We start with a 76-residue helical minibinder, set against an ELMO domain-containing protein from asterids, possibly just one domain of it.

Target sequence: MGWQGSDPSTDFRGGGYVSLENLIFFAKFYLDAFQSLLHKRDGSRAEWEYPFAVAGINLSFMLVQMLDLQSGKPTTMAGIRFLEFLSEDEMAFDNLYCVAFRLMDAQWLAKRASYMEFNDVLKSTRTQLERELALEDVFSVRDLPAYNLLKR

Starting binder: SRAKAIYRIFKIQARQIGLQLGLYTSNYSDLSDEQKERLFKEIEKYLIRIAKENPEHKGIAEKFLKDIYKEIFLGQ

Folding the sequences together gives this model.
């Protein structure tokens, strides 16, 4: 299968297009971090890497579920804190998406993960975001410790 | 404000509904008429449910429904 795994455009074909809105925001506001994610497919990382489009779709679904956004009335600490952030920042979800993507990539590298461990890394990313959202000194997405990953 | 946050949640959920339907685009003009109808009906179902379960959000849900109709069908 010559098109699977290494070509970002191939990752966008497998049943639909990834939402461009999150990616446009990411490239516009965090270009260096976005380019770092795109260029990680060279060398040995390409053999062990998660598909970019799969990560993007799963991170979006994970965040909506983690924050309980589908209910219209979040009951978890993470959802309640996020609603507060969203009341002050219309881009809070887009910012959190970028943080989550960078955090997932950092955890992928730290664990030396293969694709067989993708769901484990996604779960670990969720757990870390939940911990950071519960911190008393976090009043916006920009206050999350993982936000620093976007500055690298 | 809280009202702005709820409206913004509806925007996020409309995008999520599109993803669940396999409509992976941020530009509604790329959708066929059938896809636009499917997307709008699912968003409408969601907003009707939210208004029933959360009467305090009914006004915001109605406003969002009007706005998303314009965005999906009228390019506004």
């Amino acid at each position: 299968m010559g098109w699977q795994g290494s070509d970002p455009s191939t990752d966008f074909r497998g049943g639909g297009y990834v939402s461009l809105e999150n990616l446009i925001f990411f490239a516009k506001f965090y270009l260096d971090a976005f380019q770092s994610l795109l260029h990680k497919r060279d060398g040995s990382r390409a053999e062990w890497e998660y598909p970019f489009a799969v990560a993007g779709i799963n991170l979006s679904f994970m965040l909506v579920q983690m924050l309980d956004l589908q209910s219209g009335k979040p009951t978890t600490m993470a959802g309640i804190r996020f609603l507060e952030f969203l009341s002050e920042d219309e881009m809070a979800f887009d910012n959190l998406y970028c943080v989550a993507f960078r955090l997932m990539d950092a955890q992928w590298l730290a664990k030396r993960a293969s694709y067989m461990e993708f769901n484990d890394v996604l779960k670990s990313t969720r757990t870390q975001l939940e911990r950071e959202l519960a911190l008393e000194d976090v009043f916006s997405v920009r206050d999350l410790p993982a936000y620093n990953l976007l500055k690298r | 404000s809280r009202a702005k946050a709820i409206y913004r949640i509806f925007k996020i959920q409309a995008r999520q509904i599109g993803l669940q339907l396999g409509l992976y685009t941020s530009n509604y003009s790329d959708l066929s008429d059938e896809q636009k109808e499917r997307l709008f009906k699912e968003i409408e179902k969601y907003l009707i449910r939210i208004a029933k379960e959360n009467p305090e959000h009914k006004g915001i849900a109605e406003k969002f429904l009007k706005d998303i109709y314009k965005e999906i069908f009228l390019g506004q």

The binder's first helix lies across a largely helical site. Its Ala5, Ile9 and Ile12 cover a greasy patch formed by target Leu69, Leu83, Leu86 and Phe93, while its Gln16 and Leu19 rest on target Phe61. Binder Arg8 pairs with target Glu90, and binder Arg15 with target Glu21 and Asp94. From the second helix, Tyr46 and Arg49 reach the target's Gln70.

Every structure we look at is a computed model, and every binding outcome a prediction drawn from it.

## Trial 1: I12G/E56Y

According to the prediction, I12G/E56Y binds worse than the starting design, our working design for now. No reliable pose emerges. Binder Ile12 normally sits against target Leu69 and Phe93, whereas Glu56 only grazes target Lys73. Glycine removes that hydrophobic contact and tends to destabilize helices, so I suspect it, although the substitutions are not separated.

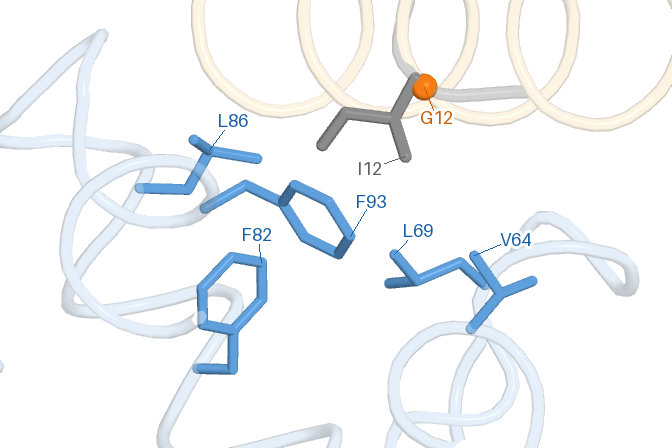
I12G laid onto the earlier pose near target Leu69, Leu86 and Phe93, with the old side chain gray, the new residue orange and target residues blue. These views use one predicted model apiece and draw its polar contacts as dashes; the description keeps to bonds found in a majority of the models.

## Trial 2: R8W/R15S

Modelling places R8W/R15S below the working design. Both arginines lose the charge behind their salt bridges, and Arg8's hydrogen bond to the target's Leu86 backbone is also at stake. With no dependable pose, we cannot divide the blame between tryptophan's bulk and the missing charges.

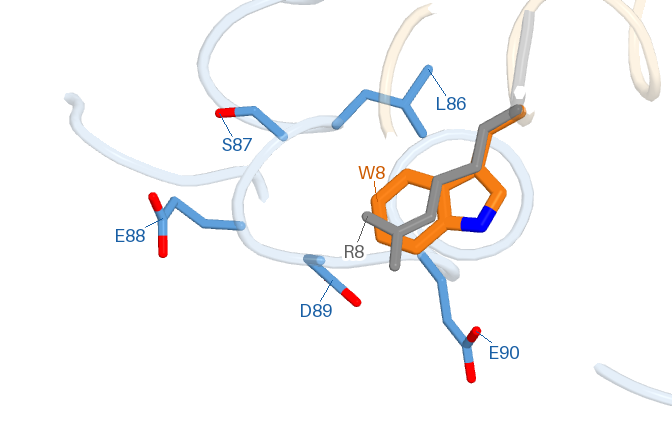
R8W laid onto the earlier pose, beside target Leu86, Ser87 and Glu90.

## Trial 3: L19A/E56G

Grafting on L19A/E56G leaves the predicted grip about the same. Where leucine leaned on target Phe61, alanine just brushes it and Ser19, and glycine gives up the faint touch on target Lys73. Apparently neither original side chain contributes much.

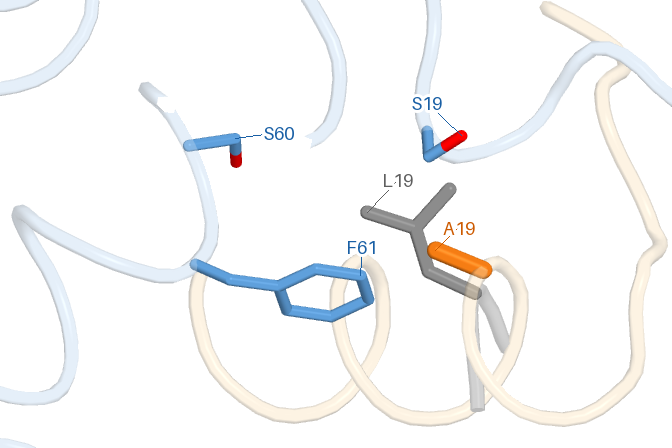
L19A with target Ser19, Ser60 and Phe61.

## Trial 4: R8N/Q16H

For R8N/Q16H, the predicted outcome is little change in affinity. Asn8 still lies against target Leu86 and Glu90, without the salt bridge or backbone hydrogen bond, so those look dispensable here. His16 takes over glutamine's contacts with target Phe61 and Val64.

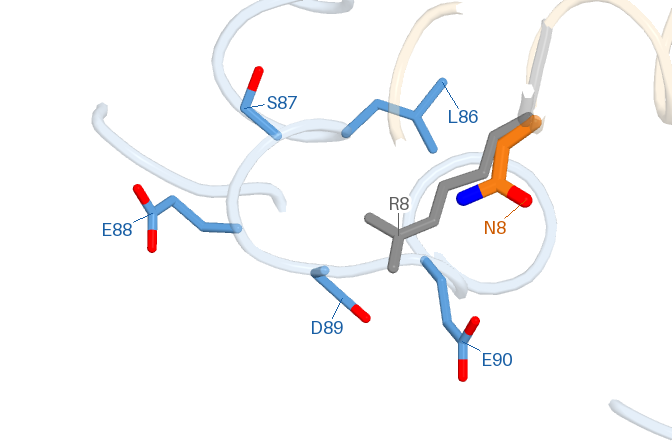
R8N alongside target Leu86, Ser87 and Glu90.

## Trial 5: Q20R/E56L

The binder bearing Q20R/E56L is expected to engage about as tightly as the working design. Arg20 settles against target Phe61, which glutamine only skimmed, and Leu56 finds no lasting partner. Added contact need not mean better predicted binding.

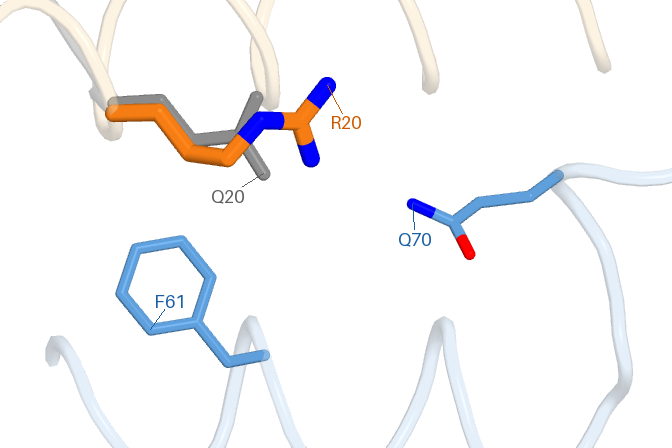
Q20R near target Phe61 and Gln70.

## Trial 6: R8Q/I9A

The R8Q/I9A variant is modelled as roughly the working design's equal. Gln8, like asparagine, stays against target Leu86 and Glu90 without arginine's polar bonds. Ala9 loses isoleucine's contact with target Leu83 and scarcely reaches Leu69, which suggests isoleucine gains little from this patch.

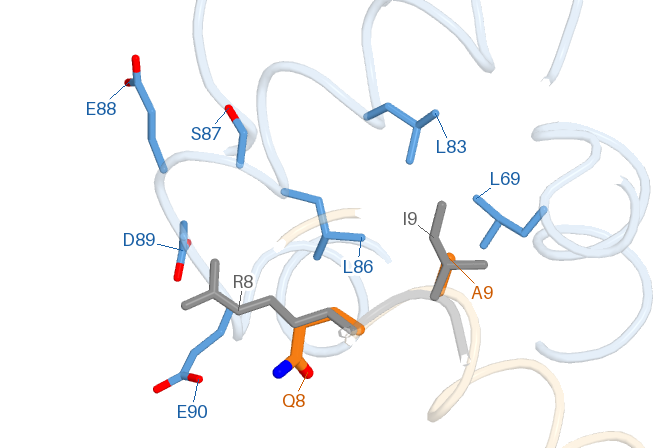
R8Q and I9A facing target Leu69, Leu83, Leu86 and Glu90.

## Trial 7: A5Y

The prediction has A5Y binding worse than the working design. Here a single substitution is responsible. Binder Ala5 nestles against target Leu83, Leu86 and Ser87, and with tyrosine the model finds no convincing pose. Most likely the two helices meet too closely for a ring.

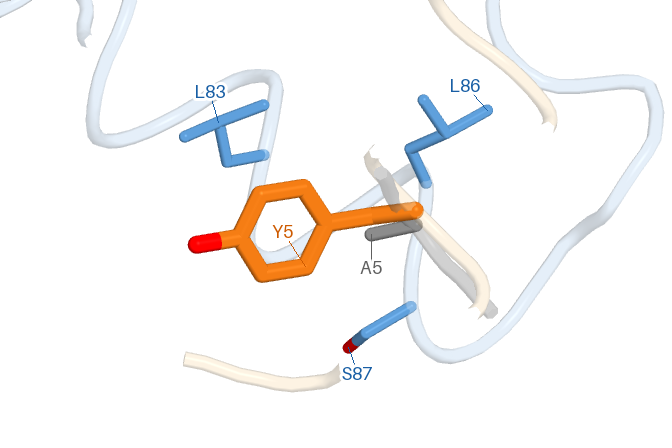
A5Y with target Leu83, Leu86 and Ser87.

## Trial 8: S1E/I12M

S1E/I12M ranks below the working design in predicted binding, and its placement is uncertain. Binder Ser1 bonds to target Ser87 through backbone atoms, which glutamate also has. Flexible methionine may fit target Leu69 and Phe93 less well than isoleucine, or the new negative charge may sit badly near the target's Glu88, Asp89 and Glu90.

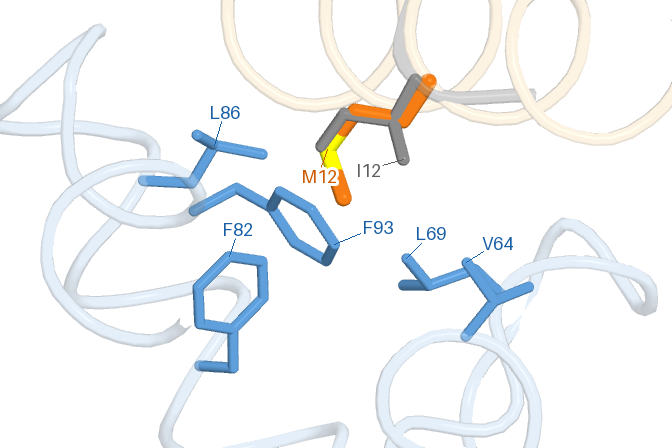
I12M among target Leu69, Phe82, Leu86 and Phe93.

## Trial 9: I9Y/R15M

Adding I9Y/R15M loosens the predicted grip, again leaving no trustworthy pose. Tyrosine may crowd target Leu69 and Leu83, where isoleucine sat, and methionine cannot form salt bridges with target Glu21 and Asp94. Either could explain the loss.

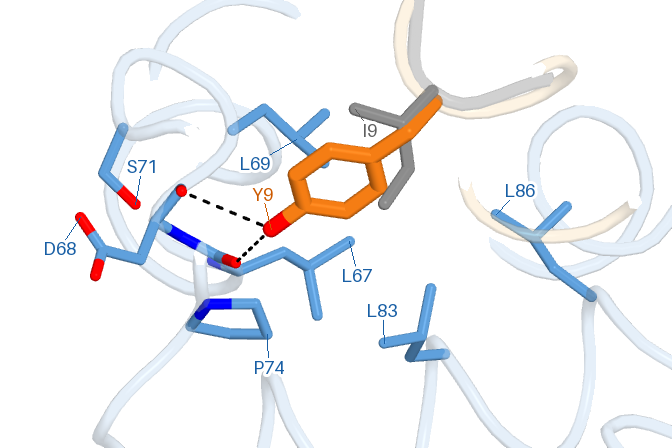
I9Y near target Leu69, Leu83 and Leu86.

## Trial 10: L19Y

With L19Y, the predicted outcome is a large gain in affinity. Leucine rested only on target Phe61. Tyrosine contacts Leu20, Ile57 and Ser60 as well, and hydrogen bonds to the target's Asn22 and the backbone of Glu21. Binder Tyr24 also picks up target Ile57.

Remember that alanine here made little difference. The likely reason is that neither it nor leucine exploits this pocket, whereas tyrosine offers both a ring to bury and a hydroxyl for the polar groups. L19Y becomes the working design.

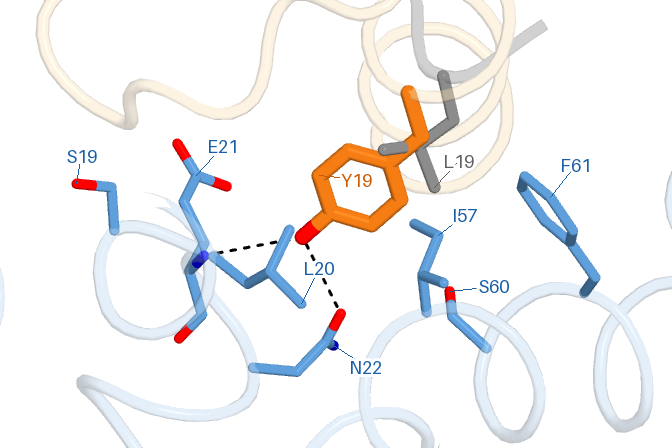
L19Y with target Leu20, Glu21, Asn22, Ile57, Ser60 and Phe61.

## Trial 11: I9L/E44K

The binder carrying I9L/E44K is computed to engage more tightly than the working design. Leu9 meets the same target residues as isoleucine, Leu69 and Leu83, and position 44 stays clear of the target before and after. Binder Asn54 gains a hydrogen bond to the target's Ser71 backbone, while binder Ala5 and Ile12 each lose a contact. These shifts alone don't explain the gain. Both substitutions carry forward.

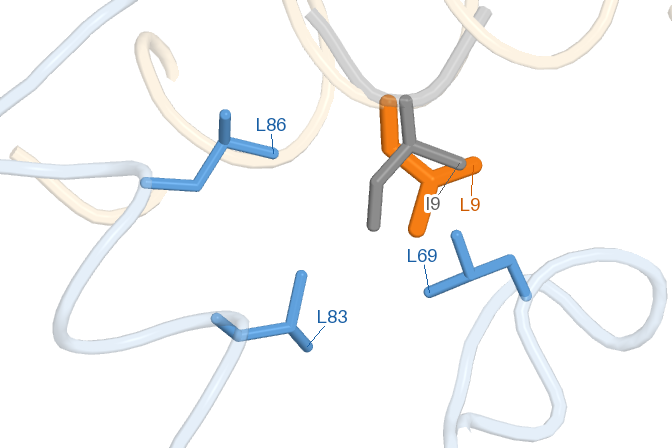
I9L against target Leu69, Leu83 and Leu86.

## Trial 12: Q20R/I50L

Q20R/I50L is predicted to be about as good a binder as the working design. Arginine lies on target Phe61, as glutamine by now does too, and Leu50 skims target Gln70, Ser71 and Gly72 just as isoleucine did. A hydrogen bond to the target's Gln70 backbone passes from binder Arg49 to Tyr46, seemingly an even trade.

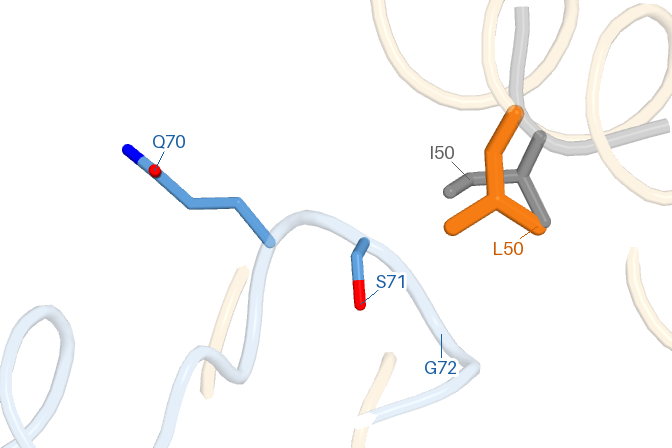
I50L beside target Gln70, Ser71 and Gly72.

## Trial 13: L9I

According to the model, L9I binds worse than the working design. Because Lys44 stays, this reversal isolates leucine's advantage. Position 9 keeps the same partners, and contacts return at binder Ser1, Arg2 and Ala5, but Asn54 loses its bond to target Ser71. Perhaps leucine's branching, one carbon farther from the backbone, lets the helix seat better. We keep Leu9.

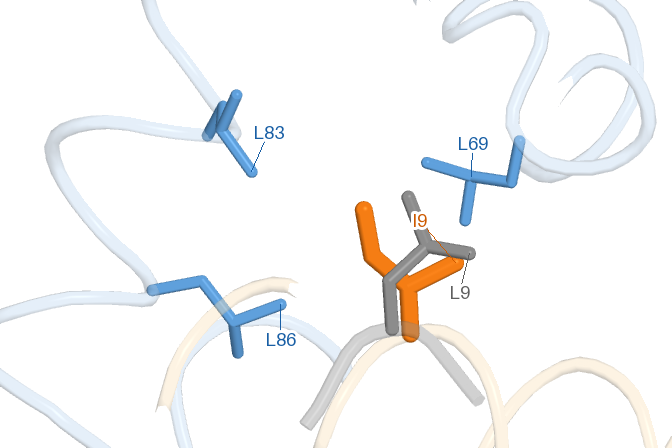
L9I with target Leu69, Leu83 and Leu86.

## Trial 14: A3P/Q13M

The calculation places A3P/Q13M above the working design. Methionine keeps glutamine's contacts with target Leu69 and Gln70 and adds Val64, and binder Tyr46 gains a hydrogen bond to the target's Leu69 backbone. A nonpolar chain plausibly suits this surface better than an amide. Position 3 makes no stable contact either way, but proline could influence the start of the helix, so credit stays with the pair. Both join the working design.

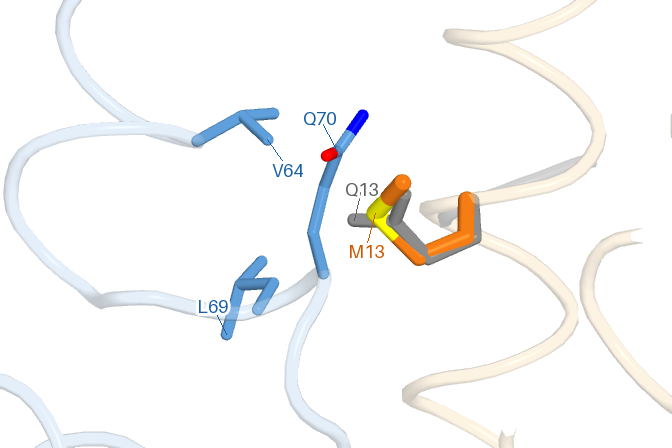
Q13M with target Val64, Leu69 and Gln70.

## Trial 15: Y19L/T25V

Grafting on Y19L/T25V weakens the predicted hold. Leu19 touches target Val18 and Phe61, but tyrosine's two hydrogen bonds and its contacts with Leu20, Ile57 and Ser60 are gone. Binder position 25 merely trades a glancing touch on target Glu21 for one on Tyr17. Given trial 10, losing tyrosine is the probable cause.

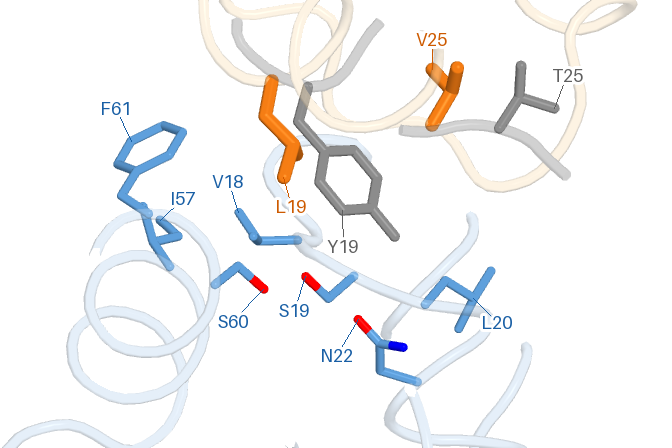
Y19L and T25V, with target Val18, Leu20, Asn22, Ile57, Ser60 and Phe61.

## Trial 16: R15A/E56L

For R15A/E56L, we get a large predicted loss of affinity. The salt bridges to target Glu21 and Asp94 vanish, Ala15 lies against target Tyr17 and Val18 instead, and the pose shifts, with binder Arg8 leaving target Leu86. Leu56 drops only a marginal contact with target Lys73 and was tolerated in trial 5, so I infer that Arg15 holds the helix in register.

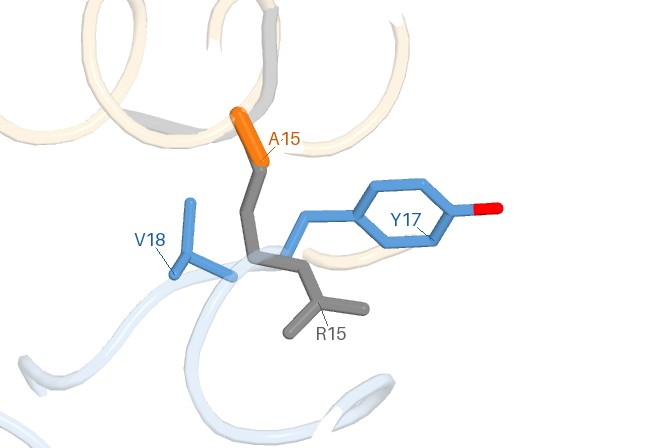
R15A with target Tyr17 and Val18, the old binder laid onto the new pose.

## What the predictions favor

The best design comes from trial 14 and carries A3P/I9L/Q13M/L19Y/E44K. Its interface is modelled with confidence, and it is predicted to bind far better than the start.

Final binder: SRPKAIYRLFKIMARQIGYQLGLYTSNYSDLSDEQKERLFKEIKKYLIRIAKENPEHKGIAEKFLKDIYKEIFLGQ

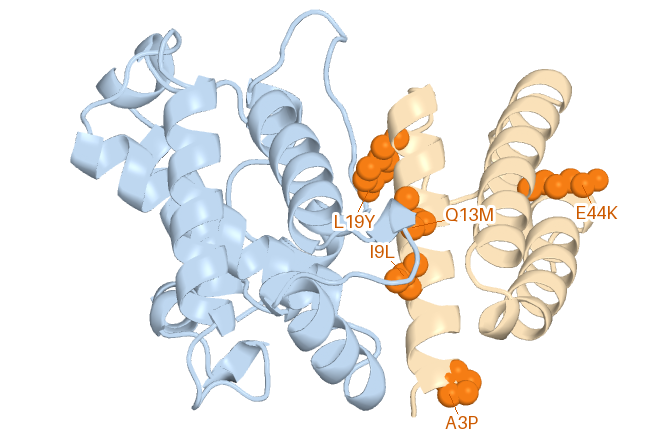
The whole final complex, target pale blue and binder pale orange, with side chains that differ from the start as orange spheres.

So what does this target want? The predictions favor one well-fitted helix face, above all with tyrosine at binder position 19, burying its ring by target Leu20, Ile57 and Phe61 and bonding to Glu21 and Asn22. They favor arginine at 15, opposite target Glu21 and Asp94: every variant lacking it fares worse, though each also carries a second substitution.

Along the hydrophobic patch, they favor leucine at binder position 9 and, on the evidence of paired substitutions, isoleucine at 12 and methionine at 13. Position 5 is best kept small. Binder position 8 accepts smaller polar residues, and 16, 20, 50 and 56 tolerate some change without predicted benefit. Avoid tyrosine at 5, be wary of large rings at 8 and 9, and do not strip away the side chain at 12 or the positive charge at 15.